# Antibody Fv variants against bacterial lumazine synthase

The target is bacterial 6,7-dimethyl-8-ribityllumazine synthase.

Target sequence: MAKILEGDSYGQGLRLGIVVSRFNEFVTRSMLDGALNELRRARVREADITVVWVPGAREIPVAGLKLVENEKPDAIIALGCIIRGETSHYEHIAQSVSDGIQRVALEKKVPVGFGVLTVETMEQAMERAGGKFGNRGRDTARSALEMARLVQLLEDESEKEKTLERLIEDELKR

Starting Fv, numbered sequentially along each chain: VH: QVQLQESGPGLVAPSQSLSITCTVSGFSVADNTVNWVRQPPGKGLEWLGMIETLDITEYNSALKSRLSISKDNSKSQVFLKMNSLHTDDTARYYCARSHFTLFDYWGQGTTVTVSS VL: DIVLTQSPASLSASVGETVTITCRASGNIYKYLAWYQQKQGKSPQLLVYYASMLADGVPSRFSGSGSGTQYSLKINSLQPDDFGSYYCQHVDTPYTFGGGTKLEIK

Backbone model:
Amino acid sequence: MAKILEGDSYGQGLRLGIVVSRFNEFVTRSMLDGALNELRRARVREADITVVWVPGAREIPVAGLKLVENEKPDAIIALGCIIRGETSHYEHIAQSVSDGIQRVALEKKVPVGFGVLTVETMEQAMERAGGKFGNRGRDTARSALEMARLVQLLEDESEKEKTLERLIEDELKR
Amino acid sequence: QVQLQESGPGLVAPSQSLSITCTVSGFSVADNTVNWVRQPPGKGLEWLGMIETLDITEYNSALKSRLSISKDNSKSQVFLKMNSLHTDDTARYYCARSHFTLFDYWGQGTTVTVSS
Amino acid sequence: DIVLTQSPASLSASVGETVTITCRASGNIYKYLAWYQQKQGKSPQLLVYYASMLADGVPSRFSGSGSGTQYSLKINSLQPDDFGSYYCQHVDTPYTFGGGTKLEIK
């Protein structure tokens, strides 16, 4: 039978970092509220959550990197909102942020929930930040919890395999 | 139906402490942000601070050293405490829910007079 | 902190007139501005958010506009129920309010 591993979203014992952009705070604070509510419902302890505010989405990757290095979270949640026409480089900023935080995730081996909205209008942003299409911050937090648990499961299976290999090698020397 | 109601002491002497209770219904204080706003007689509105999910608080920087906001989720109550009162703290005190940083529901307010 | 300057501080007008209230921000607030109405002895009520979006139940004779540092609330065809005080609010933390505009019946 195939081995099937899936992380649950039970958060007790997990450390979470949140990087939230102040640009479009009208939206991103609502996303943060959704994320924090999800973490509370998942039983993440308040003392195990670190929230970092950054000026804009462009600053998310460097803050995420320093957060991983200094706080050693089991996952990070990146929250931001970029609305077309607010900056002259809307598309470049969105791609840069996505690429930057993915590099942090892979280099530091820490899952990242990517909750940066890229939308055409303020109405679209509101609909996805606690309106009729749900809350992207909540969904991102749930994904981060599941990935944090999945990483733990994968690491636990790897350690079991290494232990077995060492025991087999020791027996063969006899 | 969303409702907020403030309850406070009315008259307080200078240098003492103010305690005001906001009792809410129609929403969960555990899942929502509640703000405190005051209005001195004949003057405008001044934001004092807020309490969010997981008891995260933010305060007006000019008043931060004197303010404390807390809540009791099981009683649906939010509390404002202000220390070292001055006569300038005489005002009507409101609690208000915020959503998308907008104050969409307000209590009726309670008047606090700081006088000898 | 953003400082909001409202003008005029008070305004007298007759029913049926059109009035405009202004709110100037000390720096760019990117349309993160709300307007509240406060009738005598009552709590404030949200009228407008994101500079120009009407809150639910607000009559279309109210309109907001502006960008950058300059914002306005326009009330067409004043009704008796429109008299009271109006406040603008910057909706990023720290939250700040304008000084208010008192709209009185002439």
């Amino acid at each position: 039978m195939a081995k099937i591993l899936e992380g649950d979203s039970y958060g007790q014992g997990l450390r979470l970092g949140i990087v939230v952009s102040r640009f479009n705070e009208f939206v991103t604070r609502s996303m943060l509220d959704g994320a924090l509510n999800e973490l509370r419902r998942a039983r993440v302890r308040e003392a195990d959550i670190t929230v970092v505010w950054v000026p804009g989405a462009r600053e998310i990757p460097v803050a995420g990197l320093k957060l991983v290095e200094n706080e050693k979270p089991d996952a990070i949640i990146a929250l931001g909102c970029i609305i077309r026409g607010e900056t002259s480089h809307y598309e470049h900023i969105a791609q840069s942020v996505s690429d930057g935080i993915q590099r942090v995730a892979l280099e530091k081996k820490v899952p990242v929930g990517f909750g940066v909205l890229t939308v055409e209008t303020m109405e679209q942003a509101m609909e996805r930040a606690g309106g009729k299409f749900g809350n992207r911050g909540r969904d991102t937090a749930r994904s981060a919890l599941e990935m944090a648990r999945l990483v733990q499961l994968l690491e636990d299976e790897s350690e079991k395999e290494k232990t077995l290999e060492r025991l087999i090698e020791d027996e063969l020397k006899r | 139906q969303v409702q907020l109601q403030e309850s406070g002491p009315g008259l307080v002497a200078p240098s003492q402490s103010l305690s005001i209770t906001c009792t809410v219904s129609g929403f969960s204080v555990a899942d929502n942000t509640v703000n405190w706003v005051r209005q001195p007689p004949g003057k405008g509105l001044e934001w004092l601070g807020m309490i969010e999910t997981l008891d995260i608080t933010e305060y007006n920087s000019a008043l931060k050293s004197r303010l404390s906001i807390s809540k009791d989720n099981s009683k649906s109550q939010v509390f404002l405490k202000m220390n070292s009162l001055h006569t300038d703290d005489t005002a009507r005190y409101y609690c208000a829910r915020s959503h998308f940083t907008l104050f969409d529901y307000w209590g009726q307010g309670t008047t606090v007079t700081v006088s000898s | 902190d953003i400082v909001l300057t409202q003008s005029p501080a008070s305004l007298s007008a007759s029913v049926g007139e059109t009035v405009t209230i202004t709110c100037r921000a000390s720096g760019n607030i990117y349309k993160y501005l709300a307007w509240y109405q406060q009738k005598q002895g009552k709590s404030p009520q949200l009228l407008v958010y994101y500079a120009s979006m009407l809150a639910d139940g607000v009559p279309s004779r109210f309109s907001g506009s502006g960008s950058g540092t300059q914002y306005s609330l326009k009330i067409n065809s004043l009704q008796p129920d429109d008299f009271g005080s109006y406040y603008c609010q910057h909706v990023d933390t720290p939250y700040t309010f304008g000084g208010g505009t008192k709209l009185e019946i002439k």

All structures and binding outcomes here are computed, not measured.

## Light Y49W

Light Y49, a framework residue, rests against target M126. Variant Y49W is predicted to lower affinity sharply relative to the starting design, which is the initial reference. The binder cannot be placed reliably, possibly because the larger indole does not fit here.

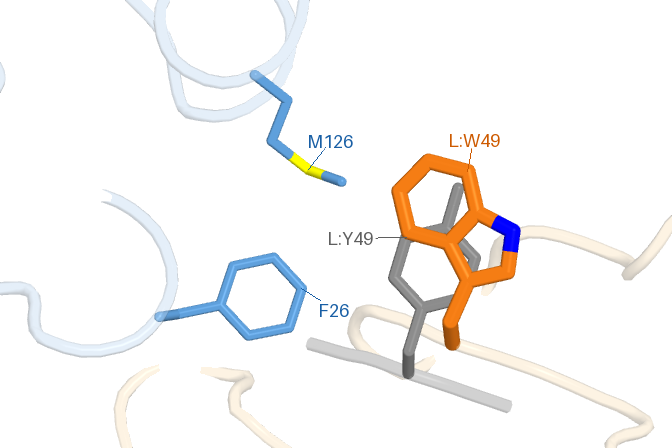
Light Y49W near target F26 and M126, with the old side chain gray, the new one orange and target residues blue. Throughout, dashed lines are the polar contacts of just the one model drawn; some don't hold up in repeat predictions, and the text doesn't count them.

## Heavy E52R + E58Q + L102S

In CDR-H2, heavy E52 and E58 form salt bridges with target R29, though E52 also lies near the like-charged target D33. Heavy L102 in CDR-H3 touches target F26. E52R + E58Q + L102S yields a binder expected to grip far less firmly than the reference. No dependable complex emerges. Removing the arginine's acidic partners and losing a hydrophobic contact are both plausible causes.

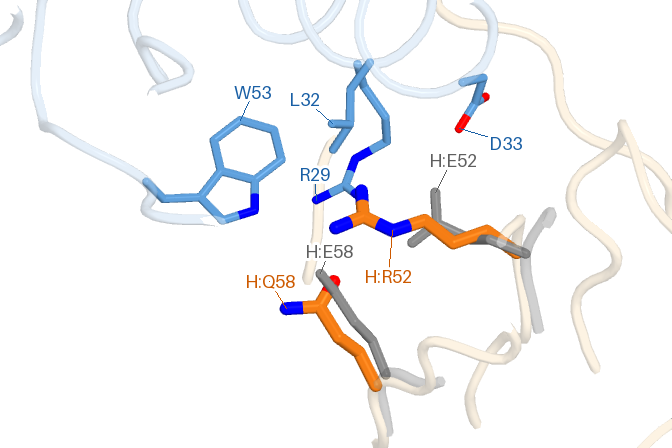
Heavy E52R + E58Q, laid onto the reference pose, near target R29, D33 and W53.

## Heavy H99T + light T93R

Heavy H99 in CDR-H3 grazes target G130, while light T93 in CDR-L3 hydrogen-bonds to target E25 and R29. If we introduce H99T + T93R, we see much looser predicted binding. The pose is uncertain. A long cation may be repelled by target R29, but the heavy edit could also contribute.

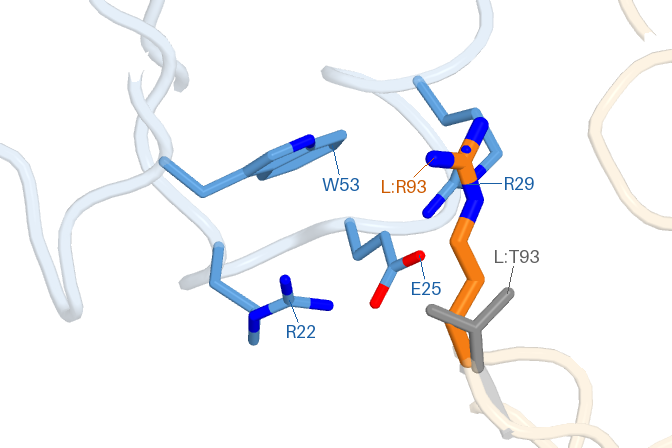
Light T93R, laid onto the reference pose, near target R22, E25 and R29.

## Heavy A30Y + heavy L54D + light M53D

Heavy A30 in CDR-H1 just reaches target R40, heavy L54 in CDR-H2 lies against target L36, R40 and E46, and light M53 in CDR-L2 meets target M122 and E123. Swapping in A30Y + L54D + M53D is predicted to leave a far weaker binder. Its contacts cannot be assigned, but both aspartates replace hydrophobic side chains near target glutamates, which may trade packing for repulsion.

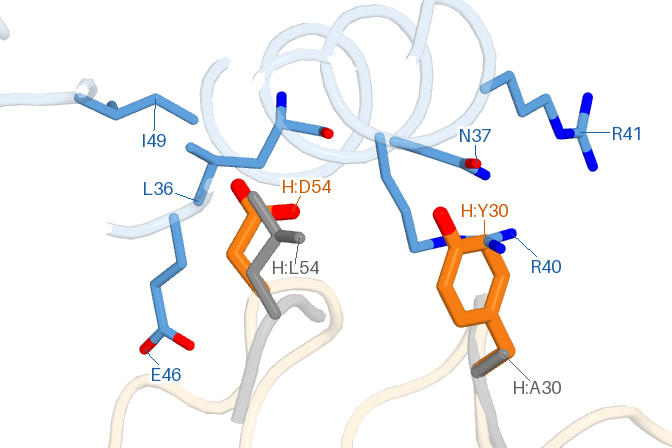
Heavy A30Y + L54D, laid onto the reference pose, near target L36, R40 and E46.

## Heavy F100M

Heavy F100 in CDR-H3 nestles among target F26, S30, M126, A129 and G130. Variant F100M is computed to be strongly affinity-lowering. It has no well-defined binding mode. Methionine is also hydrophobic, so the loss suggests that this pocket needs the shape and rigidity of a ring.

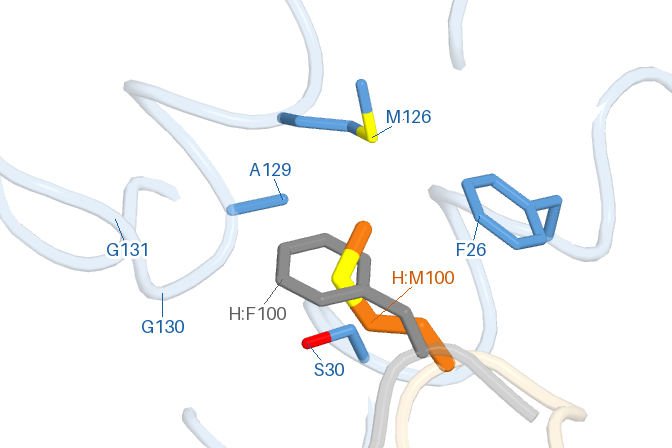
Heavy F100M among target F26, S30, M126, A129 and G130.

## Heavy T33Q

Heavy T33 in CDR-H1 makes marginal contact with target D33. T33Q yields a binder predicted to hold about as firmly as the reference. The longer glutamine reaches target R29, apparently for little net benefit, and the edit is not kept.

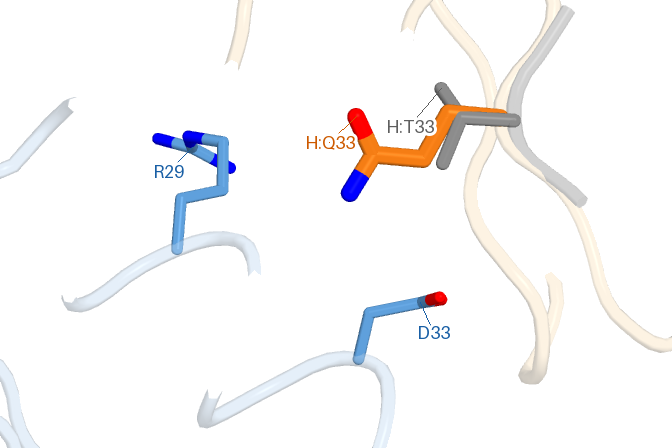
Heavy T33Q beside target R29 and D33.

## Heavy L54Y + T101W

Heavy L54 touches target L36, R40 and E46, and heavy T101 in CDR-H3 leans on target R29. With L54Y + T101W, we see far looser modelled binding. No trustworthy pose results. Both edits add bulk, so crowding is plausible, but this variant cannot show where.

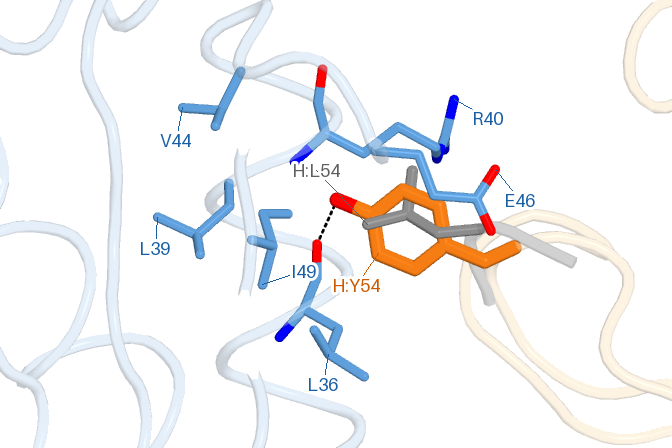
Heavy L54Y near target L36, L39, R40 and E46.

## Light Y32Q

Light Y32 in CDR-L1 hydrogen-bonds to target N24 and lies against target N24, F26 and M122. Swapping in Y32Q leaves a much stronger predicted binder, which becomes the reference.

Glutamine keeps only the hydrogen bond, while light Y30 gains contact with target F23 and light Y49 with target F26. Removing the bulky ring may let these neighbors settle closer.

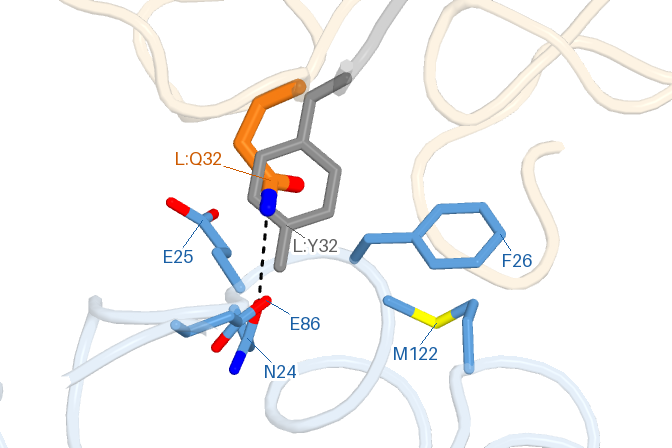
Light Y32Q beside target N24, F26 and M122.

## Light Y49F + T93K

Light Y49 now touches target F26 and M126, and light T93 hydrogen-bonds to target R22, E25 and R29. Variant Y49F + T93K is predicted to reduce affinity greatly. Its placement is unresolved. Lysine, like arginine earlier, brings positive charge toward the target's arginines, a likely penalty, although the lost tyrosine hydroxyl may matter too.

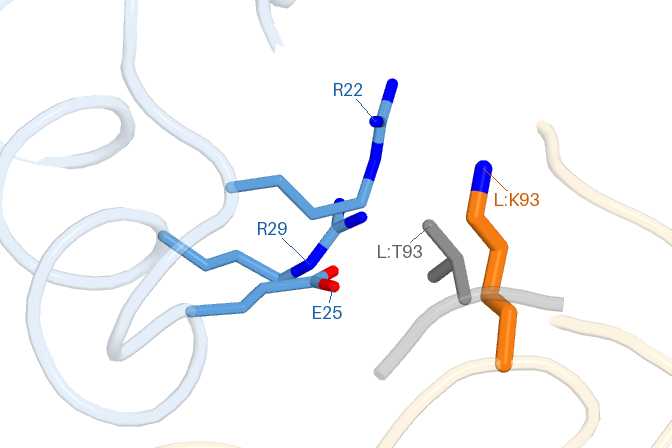
Light T93K near target R22, E25 and R29.

## Light V91L + D92S

In CDR-L3, light V91 contacts target F26, and light D92 sits against the like-charged target E25. V91L + D92S yields a binder expected to grip more firmly, and both edits enter the reference.

Leucine retains the contact with target F26, and serine hydrogen-bonds to target E25. Light Q32 adds packing against target N24 and a bond to the target F26 backbone, and light Y50 also reaches that phenylalanine. Relieved repulsion and fuller packing could each explain the gain.

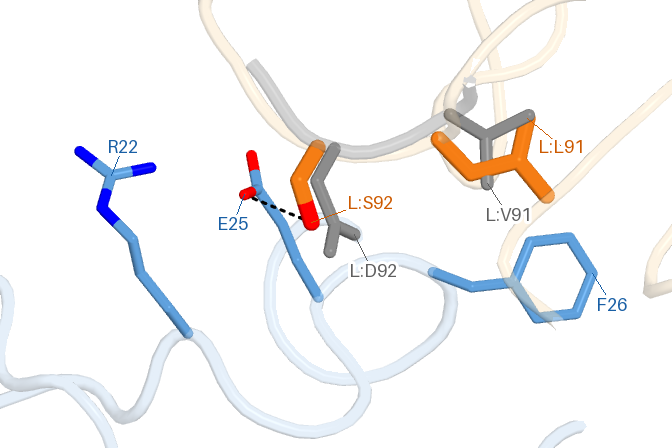
Light V91L + D92S beside target R22, E25 and F26.

## Heavy F100L

In this reference, heavy F100 contacts target F26, V27, S30, M126 and A129. If we introduce F100L, predicted binding loosens. Leucine reaches only target F26, and light Q32 loses its hydrogen bond to target N24. As with methionine, a nonaromatic side chain seems unable to fill the pocket as well.

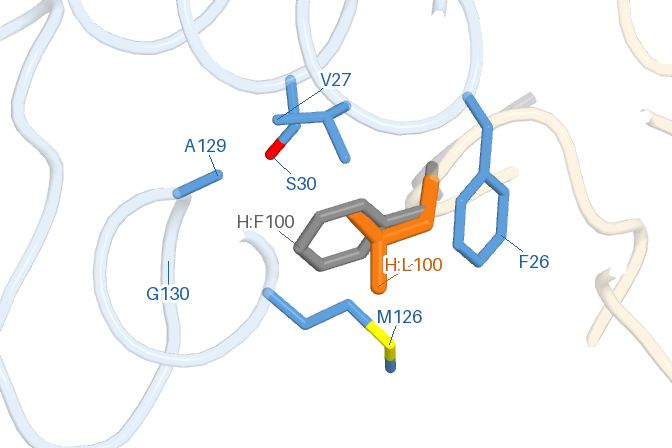
Heavy F100L among target F26, V27, S30, M126 and A129.

## Heavy L54Y + heavy D55N + light Q32E

Heavy L54 meets target L36, R40 and E46, while heavy D55 has no lasting contact. Light Q32 bonds to target N24 and the target F26 backbone. Swapping in L54Y + D55N + Q32E gives a stronger computed binder, and all are carried into the reference.

The tyrosine extends the packing to target L39, V44 and I49 and hydrogen-bonds to the backbone of target L39, R40 and V44. Heavy N55 bonds to target E46, which aspartate may have repelled. Light E32 touches target N24 and F26 and bonds to the backbone of target E25 and F26. No edit is isolated, but tyrosine's fit here suggests that heavy T101W caused the earlier pair's loss.

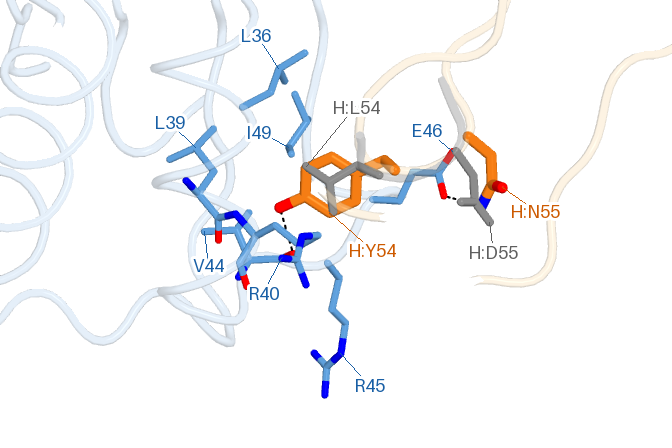
Heavy L54Y + D55N near target L36, L39, R40, V44, E46 and I49.

## Light L91W + T93D

Light L91 touches target F26, and light T93 bonds to target R22, E25 and R29. Variant L91W + T93D is modelled as severely affinity-lowering. Tryptophan still meets target F26, but aspartate holds no stable contact. Light Y30, light E32 and heavy T101 lose their packing against target F23, N24 and E25, respectively. Repulsion from that glutamate, the indole's bulk, or both may push the loops away.

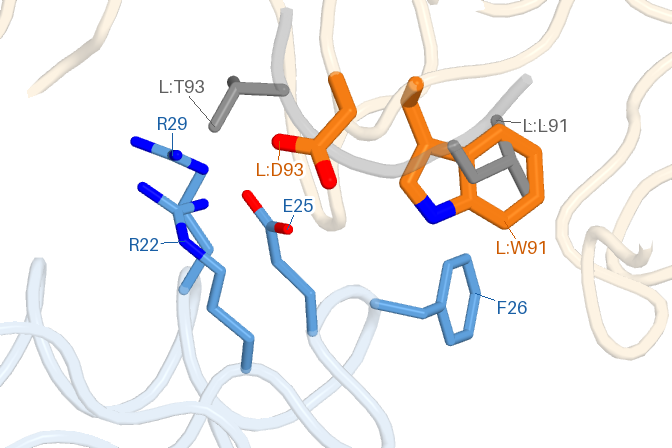
Light L91W + T93D near target R22, E25, F26 and R29.

## Heavy Y54F + heavy T101P + light E32Q

Heavy Y54 and light E32 both combine packing with bonds to the target backbone, and heavy T101 touches target E25 and R29. Y54F + T101P + E32Q yields a binder predicted to grip less firmly than the reference.

Phenylalanine keeps most of the packing but none of the backbone bonds. Proline contacts target F26 instead, while glutamine keeps its backbone bonds but stops packing against that residue. The missing tyrosine hydroxyl is a likely cost, though inseparable from the other edits.

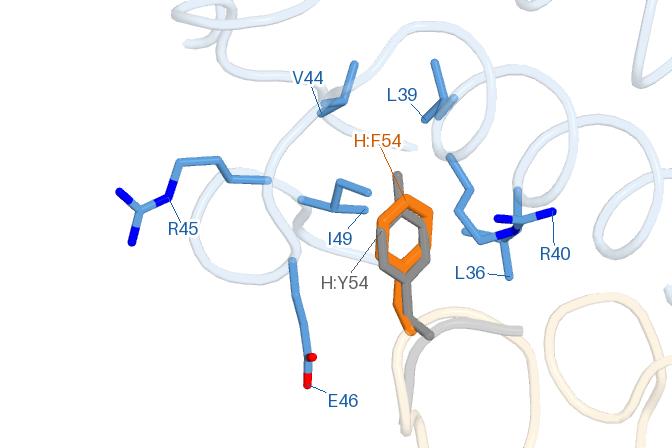
Heavy Y54F near target L36, L39, R40, V44 and I49.

## Heavy D31Y + light Y30N + light T93P

Heavy D31 in CDR-H1 forms salt bridges with target R40 and R41, light Y30 in CDR-L1 touches target F23, and light T93 bonds to target R22, E25 and R29. With D31Y + Y30N + T93P, we see looser predicted binding.

Tyrosine lies against target N37, R40 and R41 without the salt bridges, asparagine only brushes the target, and proline contacts target R29 without hydrogen bonding. Each loss may contribute.

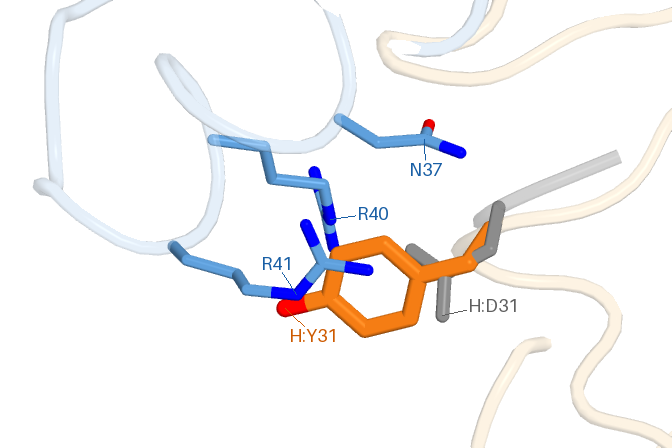
Heavy D31Y beside target N37, R40 and R41.

## The final design and what the predictions favor

The best design carries heavy L54Y + D55N and light Y32E + V91L + D92S. It has a confidently modelled interface and is predicted to bind far better than the start.

Final sequence: VH: QVQLQESGPGLVAPSQSLSITCTVSGFSVADNTVNWVRQPPGKGLEWLGMIETYNITEYNSALKSRLSISKDNSKSQVFLKMNSLHTDDTARYYCARSHFTLFDYWGQGTTVTVSS VL: DIVLTQSPASLSASVGETVTITCRASGNIYKELAWYQQKQGKSPQLLVYYASMLADGVPSRFSGSGSGTQYSLKINSLQPDDFGSYYCQHLSTPYTFGGGTKLEIK

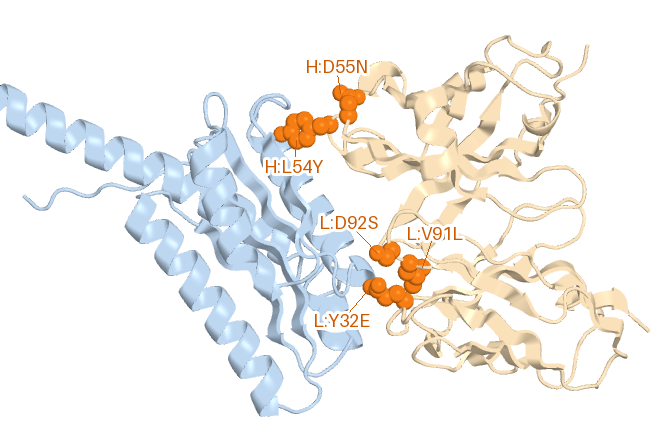
The whole final complex, with the target pale blue, the binder pale orange and side chains that differ from the start as orange spheres.

The predictions favor a hydrophobic enclosure around target F26, built from heavy F100 and L102 and light Y49, Y50 and L91. Single edits support phenylalanine over methionine or leucine at heavy 100, tyrosine over tryptophan at light 49, and glutamine over tyrosine at light 32.

The remaining preferences rest on combined edits and are less certain. Glutamate also suits light 32. Heavy 54 favors tyrosine, whose ring covers a hydrophobic patch while its hydroxyl can reach the target backbone, with neutral asparagine beside it at heavy 55. Acids suit heavy 31, facing target R40 and R41, and heavy 52 and 58, facing target R29. Near target E25, small hydroxyl side chains fare best: serine at light 92 and threonine at light 93. The predictions argue against either charge or proline at light 93, aspartate at heavy 54 or light 53, and tryptophan at heavy 101 or light 91.